# Fitting an antibody to a DUF2293 domain-containing protein

How does one antibody surface satisfy acids, bases and hydrophobic side chains that lie close together? Burying a nonpolar patch is usually favorable, but burying the charge next to it is costly unless a partner replaces the lost water. That is the problem at this largely helical site on a DUF2293 domain-containing protein from Brucellaceae.

Target sequence: MAVSAKRRKDIAQALTLLAPRMPFYDAEQIREAASAPHMRALTAQNAVRLAALAYIRHIYTDYDKLRDEGLDKDSALYWINDQVIEILNQWSATKLMSDSDHSIIP

Starting antibody Fv: VH: EVQLVESGGGLVQPGGSLKLSCAASGFTRSYYFIHWVRQASGKGLEWVGRIKMNGDSPATAYAASMRGRLTISRDDSKNTAFLQMNSLKSDDTAMYYCVIETVDIFSQWGQGTLVTVSS VL: DIVMTQSPLSLSVTPGEPASISCRSSQSLLDVYGLNLLEWYLQKPGQSPQPLIYLASIRASGVPDRFSGSGSGTDFTLKIIRVEAEDAGTYYCMQSISKARTFGQGTRLEIK

Modelled complex:
Amino acid sequence: MAVSAKRRKDIAQALTLLAPRMPFYDAEQIREAASAPHMRALTAQNAVRLAALAYIRHIYTDYDKLRDEGLDKDSALYWINDQVIEILNQWSATKLMSDSDHSIIP
Amino acid sequence: EVQLVESGGGLVQPGGSLKLSCAASGFTRSYYFIHWVRQASGKGLEWVGRIKMNGDSPATAYAASMRGRLTISRDDSKNTAFLQMNSLKSDDTAMYYCVIETVDIFSQWGQGTLVTVSS
Amino acid sequence: DIVMTQSPLSLSVTPGEPASISCRSSQSLLDVYGLNLLEWYLQKPGQSPQPLIYLASIRASGVPDRFSGSGSGTDFTLKIIRVEAEDAGTYYCMQSISKARTFGQGTRLEIK
């Protein structure tokens, strides 16, 4: 089932708002991931947040390697935190992890 | 949208080997994971392992109960993962599903391929 | 491994009445981002499992709003407000906080 043209536009707008300096190559992949059918129940902003954070974790950090070496999720996240923050700063995207009071889950 | 087709199931004798395939279509150029999950007749679901597709490292992982008998591999050019099973036992008889994980969530299940290990 | 325990293991429900299924994990499923890494699936006879709920409370695409998930940490609940004949099947919870995913034993829902 294809995502609607309106939904794709909303996702693109959310990406620009949340990560204005994200390189085009990364943006293409994150838009595609955020457009996945299972993301439809989320707002466009939350779909983009989840997709972008997962993308950074699996592409730009040692997360998967650390998990394979035996670290639990929280320990792996602790060790890669500086790697994530560096990417978020490069993308002007600190809003992706913003507002502890505004859960990604509605 | 992604679709999955498993293949390679069938009847095999104890001690034998079998290689299952999971081909993804409608694919993305980004990373994703393919997981294998099995279900014996009348039983629950059991995670078998996973592999990372389109990444620098295959990042394979296996259920502890399966280590040493299973190998998961990939061919990224065909968007296909493989499950090689060796030294098969009767309790390996099950429906084997492949599952795509995107954005950390099991987003799509295949229809399954049946493996029967019997004399 | 994280043990997932469902109750009840079997349910028989009159159409139009509610159903509730419990899932308990041996360890917390709450990650450092505040997400509960718990999913629910329905497996109808002869079919592969289909997603119902992600992140403890988010309905998957195409899932009717009579399904809802709740809970946090170690205790989770799936509720169906008004059960329909098409809801028959086996329900599984699954944790994803560990790379080695584990499922509950399943709860078979039958419609009277």
């Amino acid at each position: 089932m294809a995502v609607s043209a309106k939904r794709r536009k909303d996702i693109a707008q959310a990406l620009t708002l949340l990560a204005p300096r994200m390189p085009f190559y990364d943006a293409e992949q994150i838009r595609e991931a955020a457009s996945a059918p299972h993301m439809r129940a989320l707002t466009a902003q939350n779909a983009v947040r989840l997709a972008a954070l997962a993308y950074i974790r699996h592409i730009y950090t040692d997360y998967d390697k650390l998990r394979d070496e035996g670290l639990d999720k929280d320990s792996a996240l602790y060790w890669i935190n500086d790697q994530v923050i560096e990417i978020l700063n490069q993308w002007s995207a600190t809003k992706l992890m913003s507002d502890s009071d505004h859960s990604i889950i509605p | 949208e992604v679709q999955l087709v498993e293949s390679g199931g069938g009847l095999v004798q104890p001690g034998g080997s079998l290689k299952l395939s999971c081909a993804a279509s409608g694919f993305t150029r980004s990373y994703y994971f393919i997981h294998w999950v099995r279900q014996a007749s009348g039983k629950g679901l059991e995670w078998v392992g996973r592999i990372k597709m389109n990444g620098d490292s295959p990042a394979t992982a296996y259920a502890a109960s399966m280590r040493g008998r299973l190998t998961i591999s990939r061919d990224d050019s065909k968007n296909t993962a493989f499950l090689q099973m060796n030294s098969l036992k009767s309790d390996d008889t099950a429906m084997y599903y492949c599952v795509i994980e995107t954005v950390d969530i099991f987003s799509q299940w295949g229809q399954g391929t049946l493996v029967t290990v019997s004399s | 491994d994280i043990v997932m325990t469902q109750s009840p293991l079997s349910l028989s429900v009159t159409p139009g009445e509610p159903a509730s299924i419990s899932c308990r994990s041996s360890q917390s499923l709450l990650d450092v981002y505040g997400l509960n890494l718990l999913e629910w699936y329905l497996q109808k006879p002869g079919q592969s499992p289909q997603p119902l709920i992600y992140l403890a409370s988010i309905r998957a695409s195409g899932v009717p709003d009579r399904f809802s998930g709740s809970g946090s940490g170690t205790d989770f609940t799936l509720k169906i407000i008004r059960v329909e004949a098409e809801d028959a099947g086996t329900y599984y919870c699954m944790q994803s906080i560990s790379k080695a995913r584990t499922f509950g034993q399943g709860t078979r829902l039958e419609i009277k």

Every structure and outcome here comes from a computed model of the interface, with nothing measured. Antibody residues carry HC or LC, for heavy or light chain, and unmarked residues belong to the target. Numbering is sequential along each chain.

## The CDR loops and their partners

What happens if we change LC aspartate 31 to phenylalanine, LC tyrosine 33 to serine and LC tyrosine 54 to glycine? The mutant is a far poorer predicted binder. In the starting CDR-L1, LC Asp31 forms a salt bridge with Lys73 and LC Tyr33 rests on Leu77 and Met97, while framework LC Tyr54 lies against His38. The mutant cannot be placed reliably, so we can only infer that removing the charge and both rings costs too much.

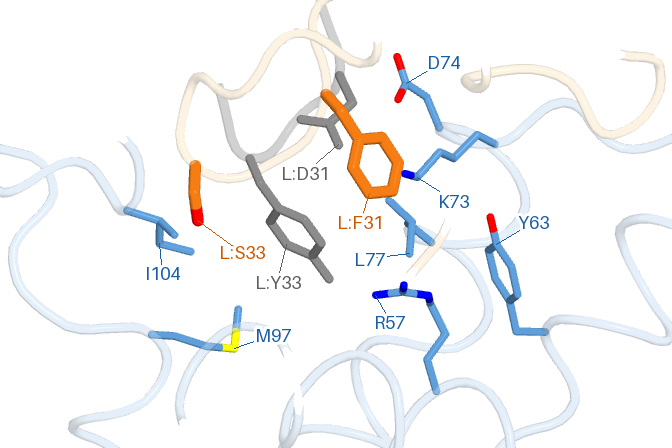
LC aspartate 31 to phenylalanine and LC tyrosine 33 to serine, overlaid on the earlier pose near Lys73, Leu77 and Met97, with old side chains gray, new ones orange and the target blue. Dashes in these pictures mark polar contacts in a single prediction; the discussion ignores those that don't recur across predictions.

How about HC serine 30 to leucine with HC aspartate 104 to arginine? The modelled interaction gets much weaker. HC Ser30 ordinarily touches Gln29, and HC Asp104, in CDR-H3, pairs with Arg57 and hydrogen-bonds to His58. No dependable pose emerges. Repulsion between the new arginine and Arg57 is a plausible cause, though the leucine may contribute.

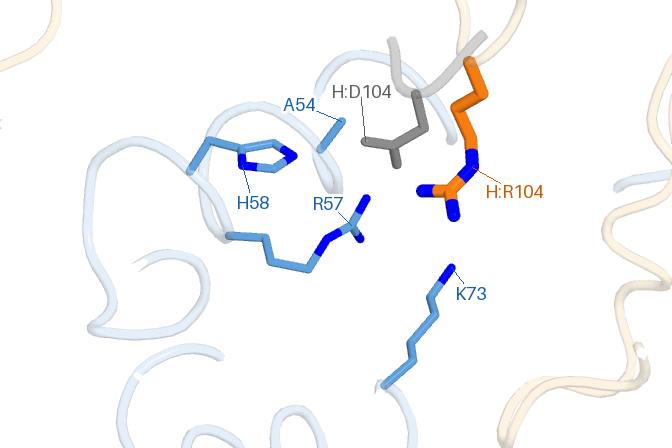
HC aspartate 104 to arginine, overlaid on the earlier pose near Arg57 and His58.

What follows from HC tyrosine 31 to aspartate plus HC serine 107 to lysine? Again we get a much poorer predicted binder. HC Tyr31 lies against Tyr55, His58 and Ile59 and bonds to the Ala54 backbone, while HC Ser107 touches His38. Both substitutions put charges where neutral groups meet the target, which may explain why the model finds no convincing arrangement.

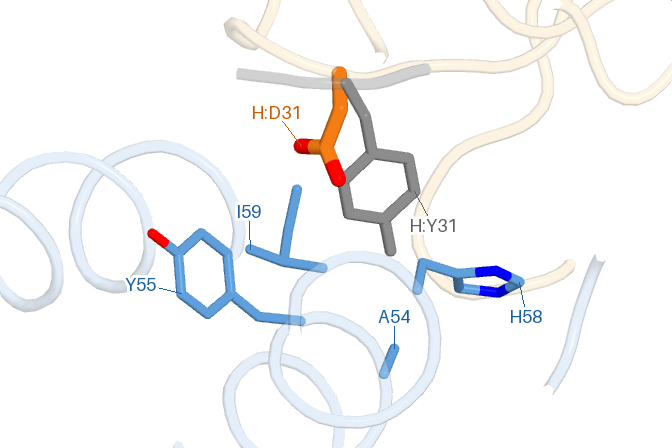
HC tyrosine 31 to aspartate, overlaid on the earlier pose near Ala54, Tyr55, His58 and Ile59.

What does HC asparagine 54 to arginine do in CDR-H2? Predicted binding stays about the same. Neither side chain keeps steady contact with the target, so the added charge probably faces water. Elsewhere HC Arg29 gains contact with Glu32, and LC Asp31 loses its packing against Lys73. We keep the starting design.

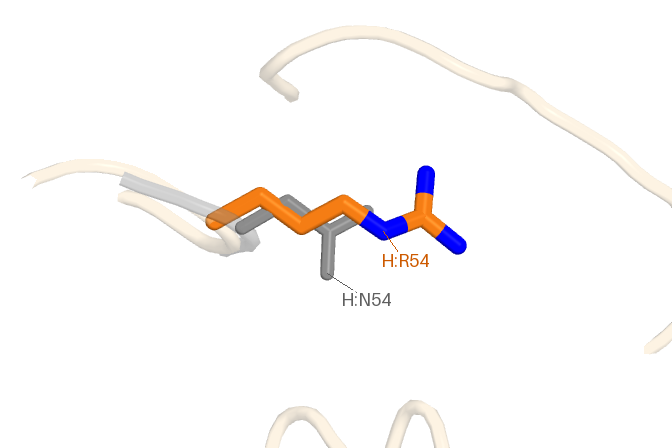
HC asparagine 54 to arginine, with no target residue close enough to draw.

And if we combine HC phenylalanine 33 to tyrosine with LC aspartate 31 to serine? The modelled interaction becomes far weaker. The first adds a hydroxyl to a ring that sits against His58, and the second removes the charge paired with Lys73. Without a trustworthy pose, either could be responsible.

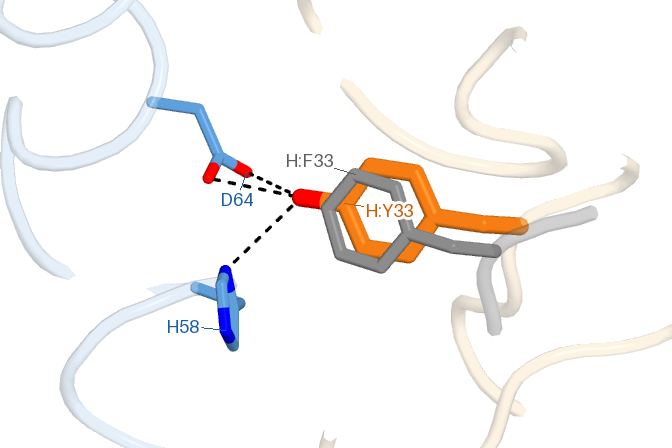
HC phenylalanine 33 to tyrosine, beside His58 and Asp64.

## Around His38 and His58

What do you expect from HC threonine 102 to isoleucine with HC serine 107 to threonine? This mutant is a better predicted binder, and we carry both substitutions forward. HC Ile102 keeps the backbone hydrogen bond to His38 and adds packing against it, while HC Thr107 touches His38 as the serine did. In CDR-H1, HC Phe27 now meets Glu32 and Ala33. Extra nonpolar surface around the histidine plausibly helps, but we cannot credit either substitution alone.

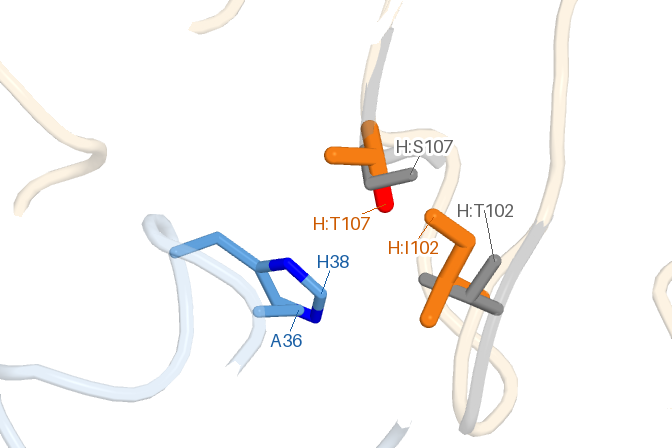
HC threonine 102 to isoleucine and HC serine 107 to threonine, beside Ala36 and His38.

How does HC phenylalanine 33 to tyrosine fare alongside LC serine 96 to isoleucine? It gives a far poorer predicted binder than the best design so far. The tyrosine stays against His58 and even adds hydrogen bonds to His58 and Asp64, while LC position 96 has no steady contact before or after. HC Val103 loses Met39, but the contacts do not really explain so large a drop.

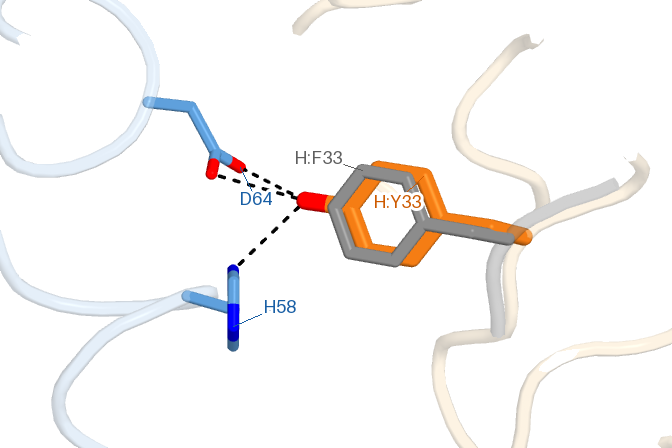
HC phenylalanine 33 to tyrosine in this mutant, with His58 and Asp64.

What about HC threonine 107 to lysine on its own? The modelled interaction weakens sharply. The compact threonine fits against His38, whereas the lysine mutant has no reliable pose. Lysine here has now accompanied a large loss twice, this time unaided, suggesting that a long, positive side chain suits this spot badly.

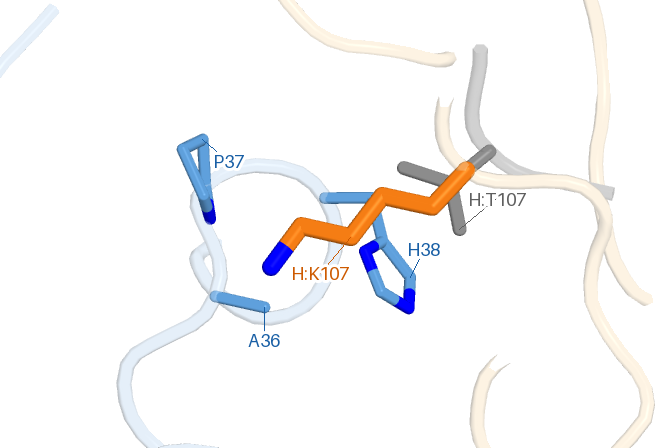
HC threonine 107 to lysine, overlaid on the earlier pose near Ala36, Pro37 and His38.

## The charged flanks and the surface between

What comes of LC lysine 99 to proline in CDR-L3? The modelled interaction gets stronger, so the proline stays. In the best design so far, the lysine touches Arg67, bonds to its backbone and forms a salt bridge with Asp68. Proline keeps only the packing against Arg67, while LC Asp31 regains its packing against Lys73. Perhaps a stiffer loop is worth more than those polar contacts, especially as HC Arg50 also pairs with Asp68.

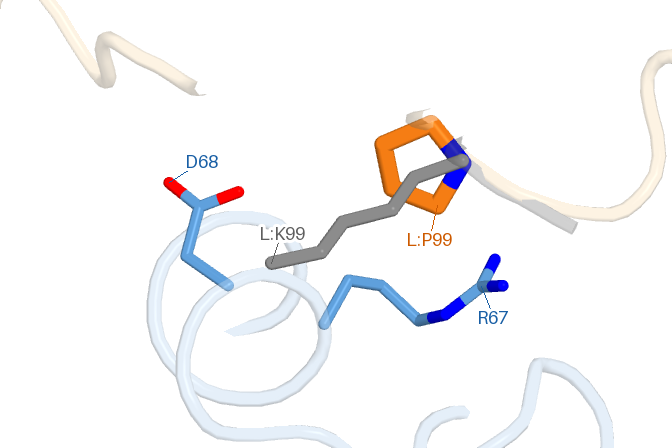
LC lysine 99 to proline, beside Arg67 and Asp68.

Where do HC phenylalanine 27 to tyrosine and LC aspartate 31 to glycine take us? They make a poorer predicted binder. The tyrosine covers Glu32 and Ala33 as before, but the glycine gives up the Lys73 salt bridge. Backbone hydrogen bonds also disappear beside each substitution, from HC Thr28 to Glu32 and from LC Val32 to Asp74. The missing charge is the likelier cause, though it is not isolated.

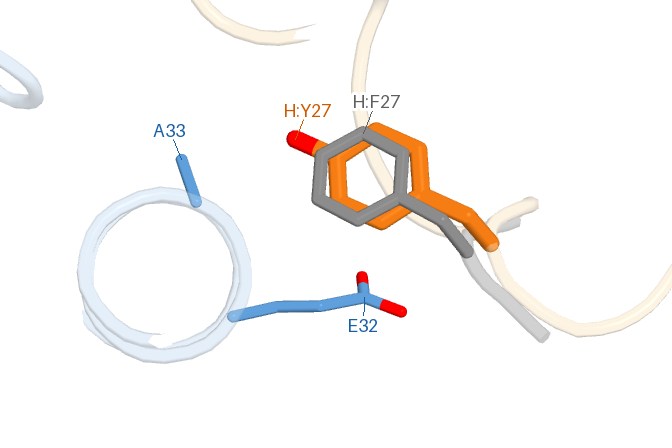
HC phenylalanine 27 to tyrosine, beside Glu32 and Ala33.

What happens with HC tyrosine 31 to tryptophan? Predicted binding is essentially unchanged, and we retain tyrosine. The larger ring keeps Ala54, Tyr55 and His58 and exchanges Ile59 for Ala33. HC Ser30 gains hydrogen bonds, while HC Ile102 loses its hold on His38. Gains and losses appear to cancel, so either aromatic seems acceptable.

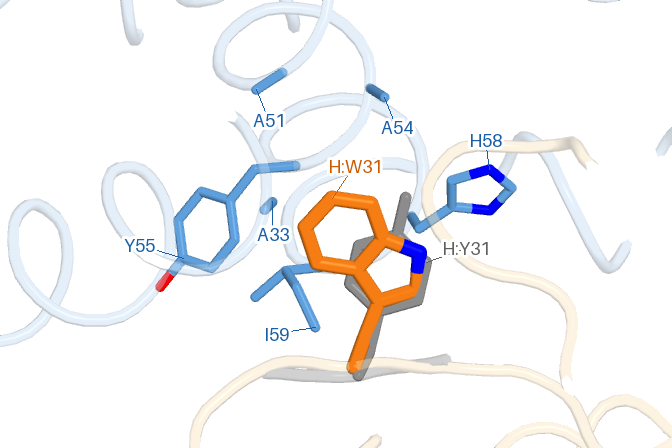
HC tyrosine 31 to tryptophan, among Ala33, Ala54, Tyr55, His58 and Ile59.

And LC alanine 100 to serine? The modelled interaction holds about level, and alanine remains. Although this position adjoins LC Pro99, neither residue makes lasting contact with the target, so the new hydroxyl presumably has nothing to offer the interface.

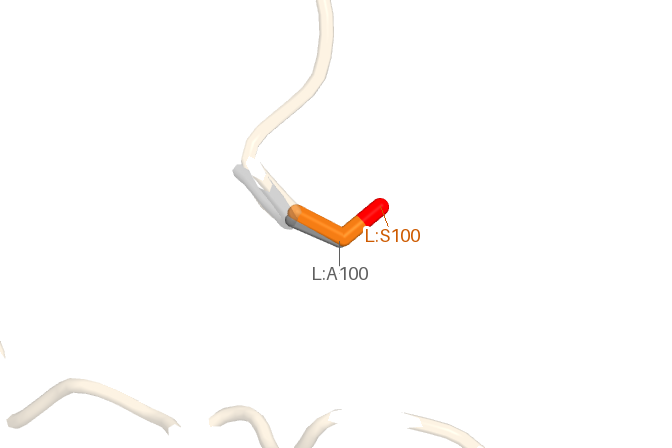
LC alanine 100 to serine, with no target residue near enough to show.

How does the site respond to HC serine 30 to valine? The mutant is a poorer predicted binder. Serine touches Gln29 and bonds through its backbone to Glu32. Valine moves that bond to Gln29 and also reaches Tyr25, Tyr55 and Ile59. But HC Phe27 comes off Glu32 and Ala33, and HC Thr28 loses its backbone bond to Glu32. The branched side chain seems to win its contacts at the expense of the rest of CDR-H1.

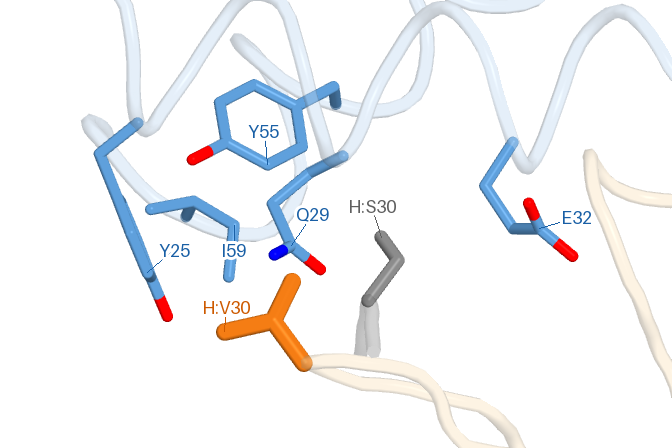
HC serine 30 to valine, among Tyr25, Gln29, Glu32, Tyr55 and Ile59.

## CDR-H2 and CDR-L2

What if we change HC lysine 52 to leucine? The modelled interaction gets weaker. Lysine's amino group forms a salt bridge with Asp64 and a hydrogen bond to the His58 backbone. Leucine can do neither and only grazes His58 and Ile59. HC Arg50 picks up Asp64, but HC Phe27 and HC Thr28 again lose contacts at Glu32. This position appears to need both reach and charge.

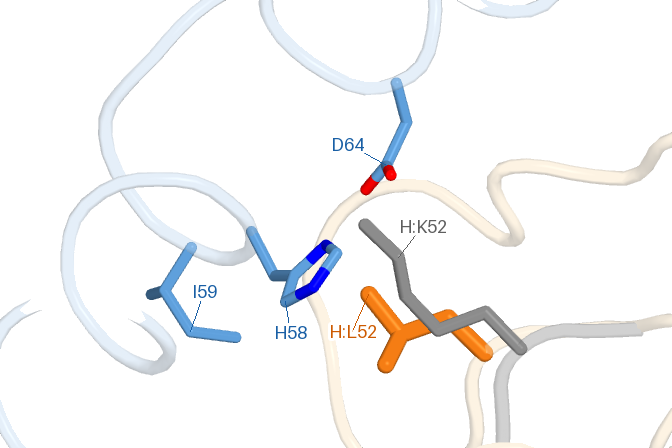
HC lysine 52 to leucine, beside His58, Ile59 and Asp64.

What is the joint effect of HC asparagine 54 to arginine, HC alanine 59 to arginine and LC isoleucine 58 to tyrosine? We get a better predicted binder and keep all three. Where alanine hardly reached the target, HC Arg59 lies along Asp64 and Lys65 and forms a salt bridge with Asp68. LC Tyr58 turns a glancing contact with Ala41 and Leu42 into packing against both and against Ile105.

HC Arg54 still has no steady partner and made little difference alone. The gain therefore probably comes from matching the acidic patch, covering the nonpolar loop residues, or both.

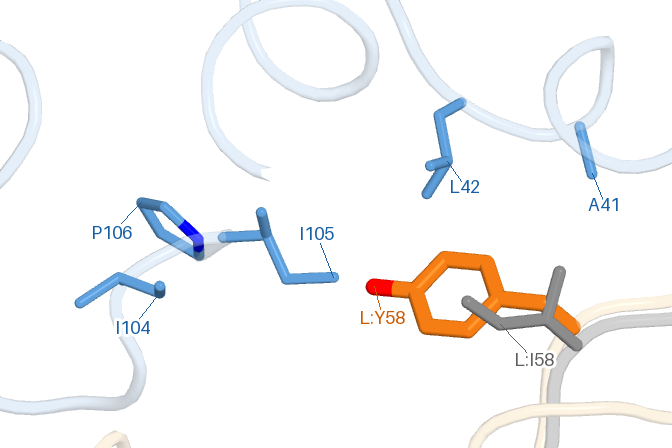
LC isoleucine 58 to tyrosine, near Ala41, Leu42, Ile104, Ile105 and Pro106.

## Across the site from Glu32 to Lys73

What does HC phenylalanine 27 to glycine do? It leaves a poorer predicted binder than the best design so far. The ring covers Glu32 and Ala33, whereas glycine scarcely brushes Glu32. HC Thr28 also loses its backbone bond, and HC Arg29 its packing against Glu28 and Glu32. The ring probably positions its loop as well as supplying surface.

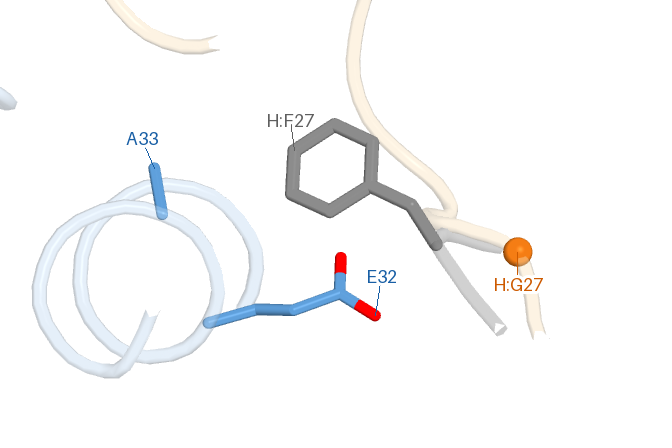
HC phenylalanine 27 to glycine, beside Glu32 and Ala33.

How about HC aspartate 104 to glutamine, HC threonine 107 to leucine and LC tyrosine 33 to isoleucine? The modelled interaction is much weaker, and the antibody shifts on the target. HC Gln104 touches Leu50 in place of the aspartate's bonds to Arg57 and His58, while HC Leu107 still meets His38. LC Ile33 lies against Arg49 and Leu53, abandoning Leu77, Met97 and the backbone bond with Ile104. Losing polar and aromatic anchors together may let the pose slide, though we cannot apportion the effect.

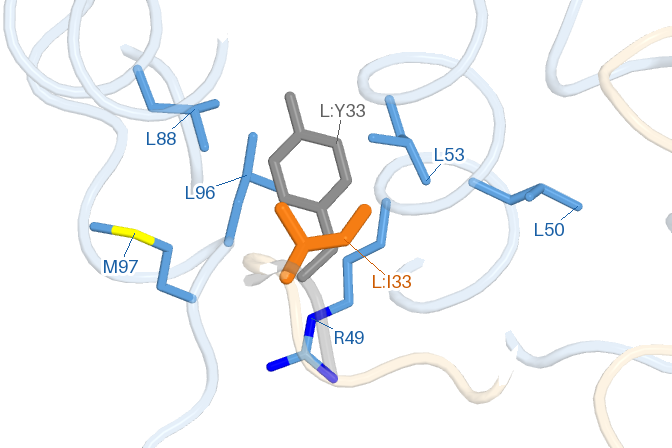
LC tyrosine 33 to isoleucine, with the old binder overlaid on the new pose near Arg49, Leu53 and Met97.

What would you predict for LC leucine 37 to tyrosine? It is neither a clearly better nor a clearly poorer predicted binder, so leucine stays. Tyrosine preserves the contact with Lys73 and adds a hydrogen bond, but LC Asp31 loses its packing against that lysine. The new contact may simply replace an old one.

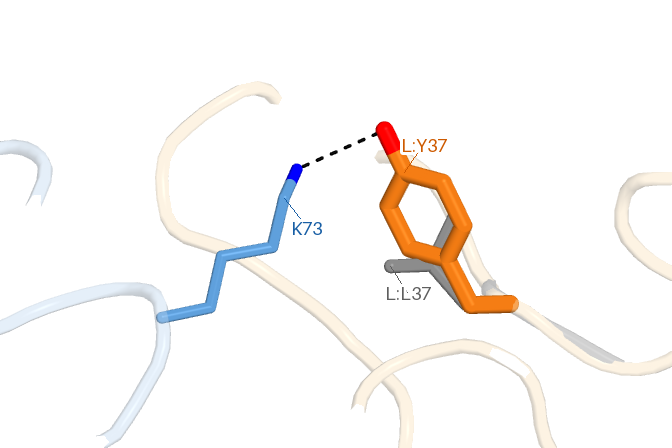
LC leucine 37 to tyrosine, beside Lys73.

## The whole interface

The best design overall is a far better predicted binder than the start, with a confidently modelled interface. Its HC carries asparagine 54 to arginine, alanine 59 to arginine, threonine 102 to isoleucine and serine 107 to threonine. Its LC carries isoleucine 58 to tyrosine and lysine 99 to proline.

Final sequence: VH: EVQLVESGGGLVQPGGSLKLSCAASGFTRSYYFIHWVRQASGKGLEWVGRIKMRGDSPRTAYAASMRGRLTISRDDSKNTAFLQMNSLKSDDTAMYYCVIEIVDIFTQWGQGTLVTVSS VL: DIVMTQSPLSLSVTPGEPASISCRSSQSLLDVYGLNLLEWYLQKPGQSPQPLIYLASYRASGVPDRFSGSGSGTDFTLKIIRVEAEDAGTYYCMQSISPARTFGQGTRLEIK

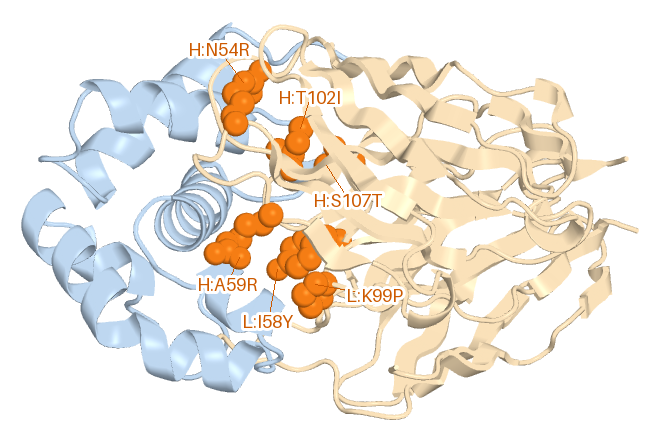
The final complex, with the target pale blue, the binder pale orange and side chains that differ from the start as orange spheres.

So what does this target want? The predictions favor charges matched locally: HC Lys52, HC Arg50 and HC Arg59 facing Asp64 and Asp68, HC Asp104 facing Arg57, and LC Asp31 facing Lys73. Of these, only HC Lys52 is tested alone.

Between the charges, they favor aromatic cover, with HC Phe27 over Glu32 and Ala33, HC Tyr31 and HC Phe33 around His58, LC Tyr33 on Leu77 and Met97, and LC Tyr58 on Leu42 and Ile105. HC Val103 occupies the nonpolar patch at Met39 and Leu50. Neutral, branched HC Ile102 and HC Thr107 suit His38, and LC Pro99 suits the edge at Arg67.

They argue against lysine at HC 107, valine at HC 30, stripping the ring from HC 27 and removing the charges that face Arg57, Asp64 or Lys73. An added contact is no guarantee of stronger predicted binding, so judge each one by what its neighbors give up.